# Minibinder design against a dipeptide ABC transporter ATP-binding protein

Target sequence: MGTEQSTVLRVRDLHVQVNNQKGHSTLVQDINFDLKRGQVLGLIGESGCGKTVTSMSILQTLDPKTTKVEGSIALRGRELNGLADKEMRKIRGKDIAYIMQNPMNAFTPVFTIGQQMTESIRSHTSFSKKQAKELATEALHHVNLPHPAKLLHSYPFQLSGGMLQRVMIAIASCLKPAILIADEPTTALDVYNQKTVLKYLDGMRSDFGTAILLISHDLGVIAEMADEVAVMQNGRIVENRDVFQLFDEPKHEYTKKLLSARLTLPVDQLAT

Starting binder sequence: LIPYLPKERQERLRRLNARLEELLEEYAPAYTPETDAEIVYIIARDLKENFPDFFNDDNFERLKAAVRQLMRIKVAQ

Backbone model:
Amino acid sequence: MGTEQSTVLRVRDLHVQVNNQKGHSTLVQDINFDLKRGQVLGLIGESGCGKTVTSMSILQTLDPKTTKVEGSIALRGRELNGLADKEMRKIRGKDIAYIMQNPMNAFTPVFTIGQQMTESIRSHTSFSKKQAKELATEALHHVNLPHPAKLLHSYPFQLSGGMLQRVMIAIASCLKPAILIADEPTTALDVYNQKTVLKYLDGMRSDFGTAILLISHDLGVIAEMADEVAVMQNGRIVENRDVFQLFDEPKHEYTKKLLSARLTLPVDQLAT
Amino acid sequence: LIPYLPKERQERLRRLNARLEELLEEYAPAYTPETDAEIVYIIARDLKENFPDFFNDDNFERLKAAVRQLMRIKVAQ
């Protein structure tokens, strides 16, 4: 009970600006939110509103030549903004996991699943090749992929998109991260695989206390998974509320507009 | 998995992926059962020469096998 109330990530006064040949523009501004142990915070808004920029700021993966990240991003009290890459790579993949929208983009086609999983594990542990392979096998088994030892010898192009997404979930979960950033984790999947992926994400928070920042444009996914929802418009969070209050009693006009665009679908069907 | 690796390693892998896609696209129009072995060899050799940190004589046959499968998928689309 008390452990689900612990703040794991604290974002304060986040501003991200880009400066390139075309001039200066602000991508996000005045971004403030907390992410608590075991909490799912949904982040919604139209394409280009700053959701991905916010996640890349947390991961510290924005190009420092063209972007300026201001404000505070504190993981368990430790400031991440401005950390040297050497220090930040100890955090990425271990303490903060990331699941991207198109799982094929996370893989190198000419290397096997086993090569790529063990390399990722060994980047964040002192495990031997044998130990990393054993963990990879266990992780694949945990997400109910058939014949895990055989799968380690497969190439990414031999797996379906749903299977690749499960591999990404397996690697993300096997180090039991404090935070998972899931960027449109079900958008490319059919309904069956979507339900399965969401089940594994829910398992991460219930079993390990992982806090989840869930980026999705699918209000049914948000209604099913999120405890709170932050609504982004034009680089700002305009509303951040309990999921039930947000759907039942939205306050901001943009939120009302987003929700009303779903008038032709029952809320219960969106939640499933 | 690229997102879980150091920045320098991520950049090398993205360059590898980009070159691989470029080569598959370039040779796909000429790919037939009769040209299979030659095209696969040309692509694999290019990758080995340009990415010696990933490919060498010990894994060249494995690289060719992966390239062959990728090319067959490419032309079947």

The target is the ATP-binding protein of a dipeptide ABC transporter from Bacillales, possibly a single domain of it, and the binder is a 77-residue miniprotein. The binder's N-terminal loop lies among target residues A97, Y98, A106, F107, Q116 and I171, with E119 nearby. Binder helices 1 and 3 meet the target loop from T108 to F111, and helix 3 also reaches the target's Y155, F157 and Q158.

All structures here, and every gain, loss or tie, are computational estimates and not measurements. Each variant is built on the incumbent, the best design up to that point, and compared with it.

## The binder's N-terminal segment

With L to K at position 1, the interface is plausibly far less stable. The binder's L1 rests against the target's A106, F107 and I171, while its backbone hydrogen-bonds to Q116 and S120. The lysine variant cannot be placed reliably on the target, probably because this largely nonpolar pocket offers little compensation for burying a charge.

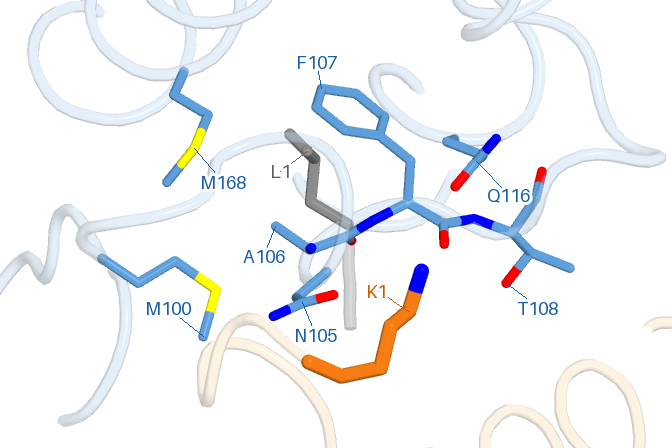
L to K at position 1, laid onto the earlier design's pose, with the old side chain gray, the new one orange and target residues, including A106, F107 and Q116, blue. Dashes in these pictures mark polar contacts in a single prediction; the discussion ignores those that don't recur across predictions.

The variant with Y to A at position 4 has lower predicted affinity than the incumbent. The tyrosine lies against the target's G93, A97, I171 and A172, hydrogen-bonds to the backbone of Y98, and bonds through its own backbone to H124. Alanine supplies neither ring nor hydroxyl, which may be why no dependable binding mode emerges.

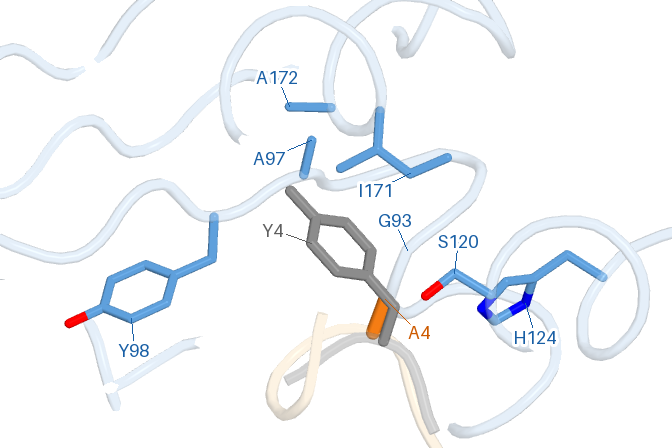
Y to A at position 4, with target residues A97, Y98, H124 and I171.

Against the incumbent, L to D at position 1 together with R to V at position 62 likely loses on binding by a wide margin. The placement is again uncertain. The binder's R62, in helix 3, only grazes the target's Q115 and Y155. Aspartate in the leucine's pocket is the more obvious suspect, given the lysine result, but the two substitutions are not separated.

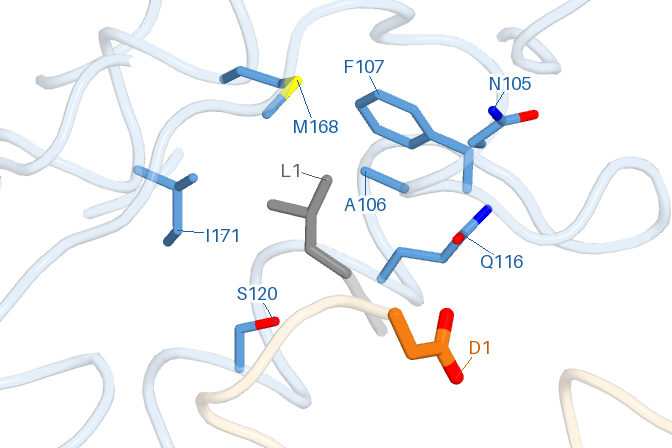
L to D at position 1, laid onto the earlier design's pose, with target residues A106, F107 and I171.

After R to E at position 9, the interface is plausibly less stable. This helix 1 arginine forms a salt bridge with the target's E119. Glutamate would replace that attraction with repulsion, a reasonable explanation for the variant having no trustworthy modelled position.

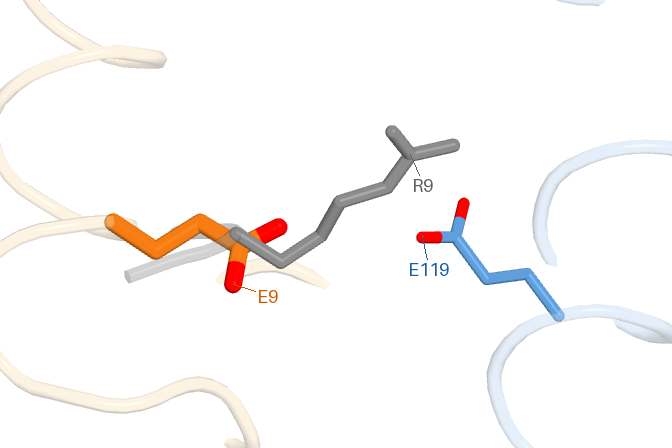
R to E at position 9, with target residue E119.

For K to R at position 7, predicted affinity is higher. The lysine, early in helix 1, lies against the target's D85 and near the similarly charged R92. Arginine hydrogen-bonds to the backbone of the target's Q60 and contacts P64, and the binder's Y4 adds side-chain contact with the target's Y98. The longer reach and extra hydrogen-bond donors of arginine may suit this polar edge. The variant becomes the incumbent.

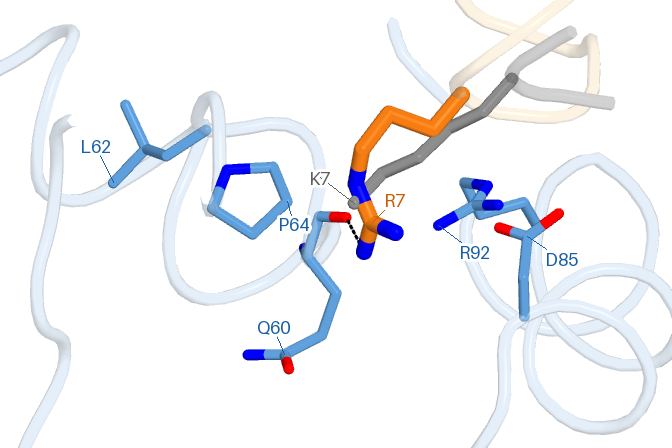
K to R at position 7, with target residues Q60, P64, D85 and R92.

## The binder's helices and flanking loops

Q to E at position 69 likely ties with the incumbent on binding. Both side chains extend from helix 3 to touch the target's F157 and hydrogen-bond to Q158. They have nearly the same shape and both accept hydrogen bonds, so the added charge seems to matter little. Glutamine stays.

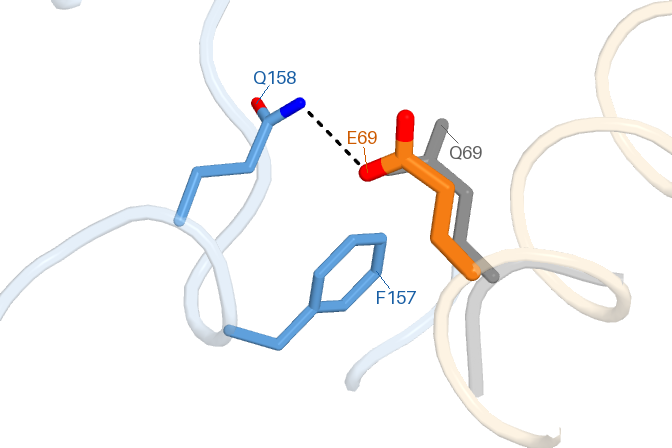
Q to E at position 69, with target residues F157 and Q158.

F to D at position 54 gives an interface that is plausibly far more stable. This loop residue contacts the target's F111 both before and after, and the binder's L16 loses contact with the target's T108. These contacts do not explain the gain. An effect on the binder's own loop is possible, since aspartate often suits turns. The variant is the new incumbent.

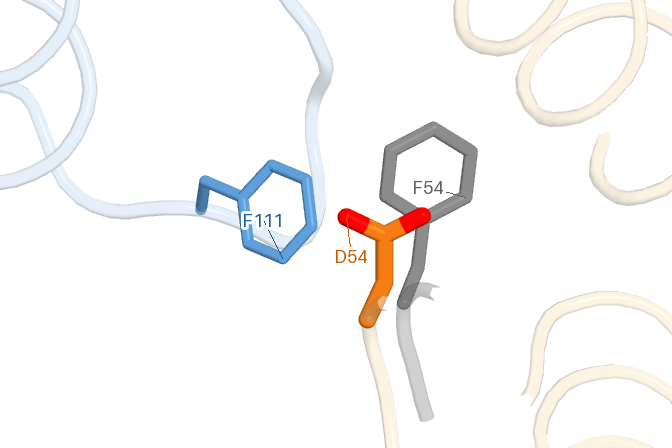
F to D at position 54, with target residue F111.

The variant with P to S at position 3 has lower predicted affinity. Proline nestles against the target's Y98, M100 and A106, whereas serine only brushes Y98. The binder's L1 also trades its backbone hydrogen bonds to the target's Q116 and S120 for one to A106. Proline probably both fills nonpolar space and holds the loop in shape, and it is retained.

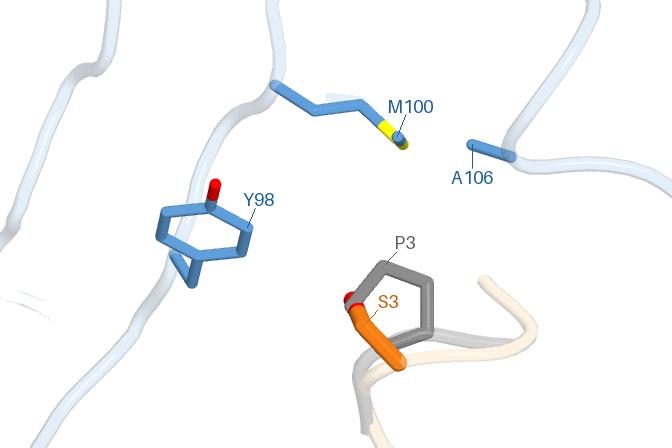
P to S at position 3, with target residues Y98, M100 and A106.

On binding, E to R at position 22 likely comes out level with the incumbent. Neither side chain makes lasting contact with the target from this part of helix 1, which may be why a charge reversal is tolerated. The binder's Y4 loses some contact with the target's Y98 and H124, at no clear cost. Glutamate stays.

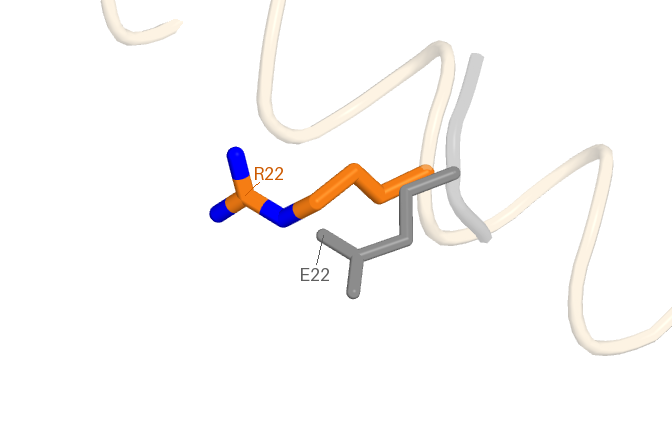
E to R at position 22, with no target residue near enough to be drawn.

With N to Y at position 17, the interface is plausibly much less stable. The asparagine, in helix 1, hydrogen-bonds to the backbone of the target's F107 and sits against T108. The tyrosine variant has no credible modelled fit. A bulky ring probably cannot enter this close approach or reproduce the amide's bond.

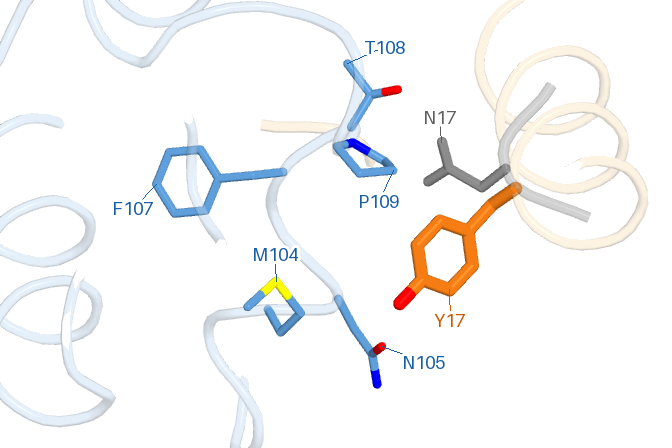
N to Y at position 17, with target residues F107, T108 and P109.

Combining P to A at position 3 with L to R at position 63 gives far lower predicted affinity. Alanine keeps the target's Y98 but loses M100 and A106, and the binder's L1 rearranges its hydrogen bonds as it does with serine. In helix 3, L63 contacts the target's V110, while arginine meets F111 instead. The binder's L13 gains contact with the target's F111 as L16 loses it. Both the loosened loop and a charge on a nonpolar patch could contribute, in unknown shares.

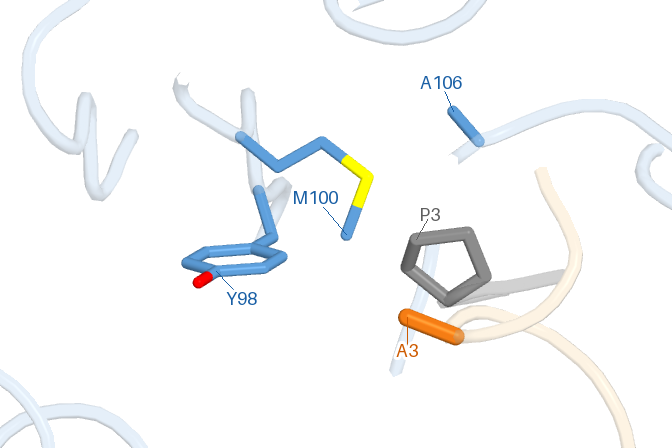
P to A at position 3, with target residues Y98, M100 and A106.

Against the incumbent, D to L at position 54 likely loses on binding. Leucine only skims the target's F111, which aspartate contacts. The binder's L16 shifts from the target's F111 to T108, and its R7 loses the bond to the target's Q60. Aspartate is thus predicted to beat both hydrophobic residues tried here, suggesting that the position does not reward nonpolar bulk despite its aromatic neighbor.

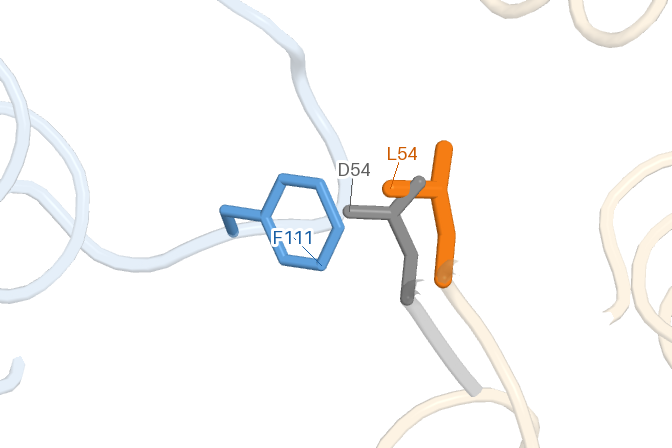
D to L at position 54, with target residue F111.

## Helices 1 and 3 and the N-terminal loop

After R to E at position 12 and A to V at position 66, the interface is plausibly more stable. Binder position 12 has no persistent target contact with either residue. In helix 3, alanine touches the target's V110 and Y155, and valine keeps both while reaching F157. The binder's Y4 loses some contact with the target's H124. Fuller nonpolar packing by valine is a reasonable explanation, but the charge change may also count. Both substitutions are carried forward.

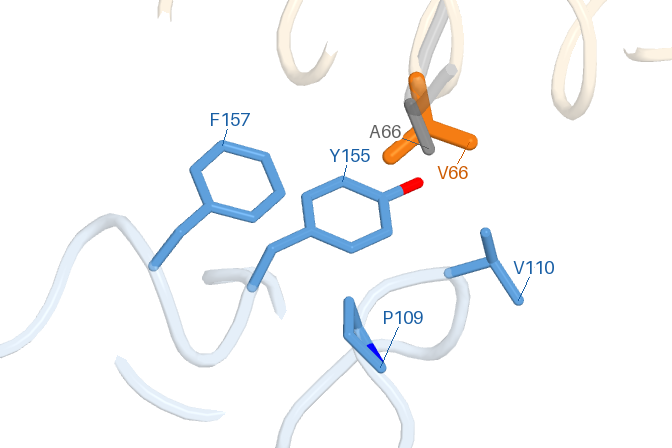
A to V at position 66, with target residues V110, Y155 and F157.

The variant with L to R at position 5 and L to Y at position 70 has much lower predicted affinity. Arginine keeps the leucine's contact with the target's E119 and adds a salt bridge, while tyrosine keeps the contacts with the target's P109 and F157. However, the binder's L1 loses the target's M117 and its backbone bonds to Q116 and S120, bonding to N105 instead. Displacement of the N-terminus may outweigh the new salt bridge, though either substitution could be responsible.

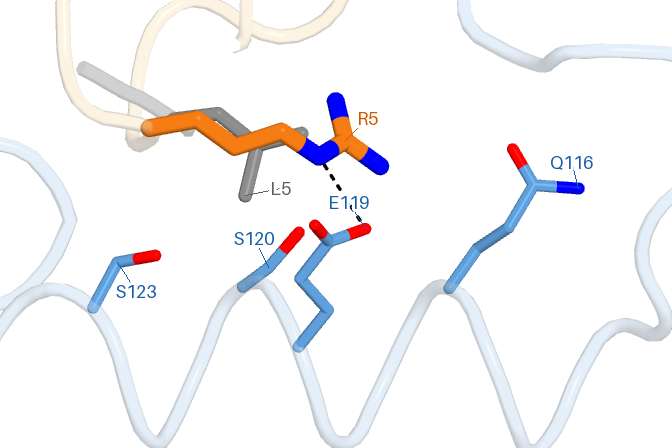
L to R at position 5, with target residues Q116, E119 and S120.

L to I at position 5 with L to V at position 13 likely loses heavily on binding. The binder's L5 lies against the target's E119, and its L13 only lightly meets the target's T108 and F111. The variant's placement is unreliable, and these modest contacts do not account for that. Both new residues branch close to the backbone, which could disturb the loop or helix 1, but neither is tested alone.

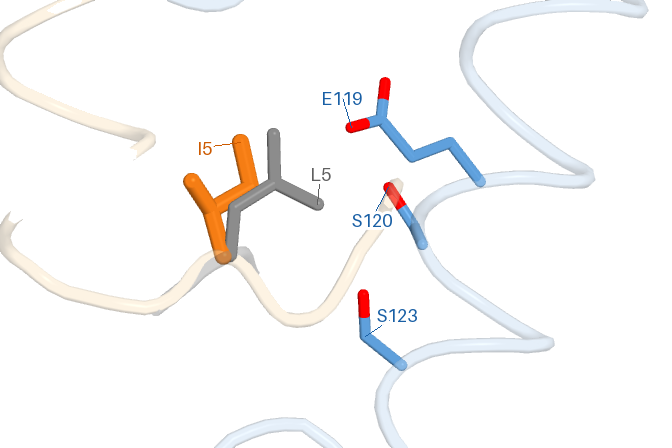
L to I at position 5, laid onto the earlier design's pose, with target residues E119, S120 and S123.

L to A at position 20 leaves an interface that is plausibly less stable. Leucine reaches from helix 1 to the target's P109, whereas alanine makes no consistent target contact. The binder's L63 also loses the target's V110, suggesting that L20 supports neighboring packing as well as its own. Leucine is kept.

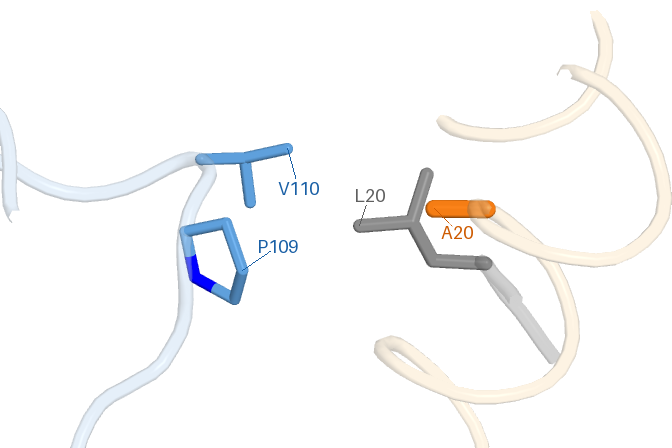
L to A at position 20, with target residues P109 and V110.

## The resulting design

Best design overall: LIPYLPRERQEELRRLNARLEELLEEYAPAYTPETDAEIVYIIARDLKENFPDDFNDDNFERLKAVVRQLMRIKVAQ

It carries K to R at position 7, R to E at position 12, F to D at position 54 and A to V at position 66. It is predicted to bind far better than the starting design, and its interface is modelled with confidence. In this model the binder's R7 forms a salt bridge with the target's D85 and lies near R92, so its earlier bond to Q60 is not a fixed feature.

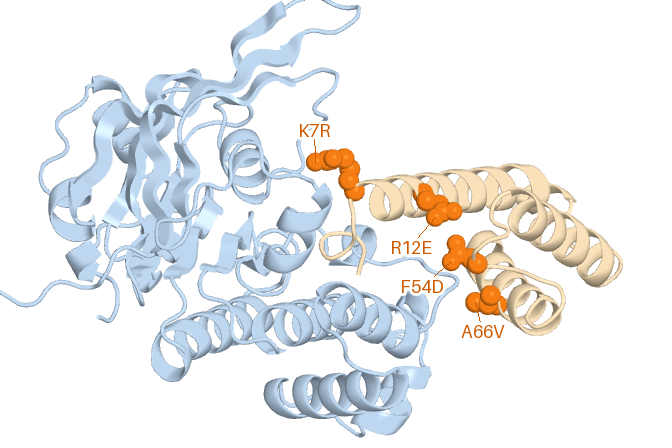
The final complex, with the target pale blue, the binder pale orange and side chains that differ from the start as orange spheres.

## What the target wants from a binder

The predictions favor an N-terminal loop with leucine at binder position 1, in the pocket formed by the target's F107, M117, M168 and I171, and with backbone bonds to Q116 and S120. Proline at position 3 and tyrosine at position 4 complete this anchor around the target's Y98. Arginine is favored at binder positions 7 and 9, near the target's D85 and E119 respectively.

Along the helices, the predictions favor a compact amide at binder position 17 for the target's F107 backbone, and a leucine at position 20 to reach P109. The binder's F55, L63, V66, L70 and I73 cover the target's nonpolar surface from P109 to F111 and around F157, although none is isolated by a single substitution. Position 54 does best with aspartate, for unclear reasons, while positions 22 and 69 tolerate the charge changes tried.

The predictions argue against charge at binder position 1, replacing P3, shrinking Y4 or L20, an acid at position 9, a bulky ring at position 17 and a large hydrophobic residue at position 54. Leucine remains the cautious choice at positions 5, 13, 63 and 70, where the evidence comes only from paired substitutions.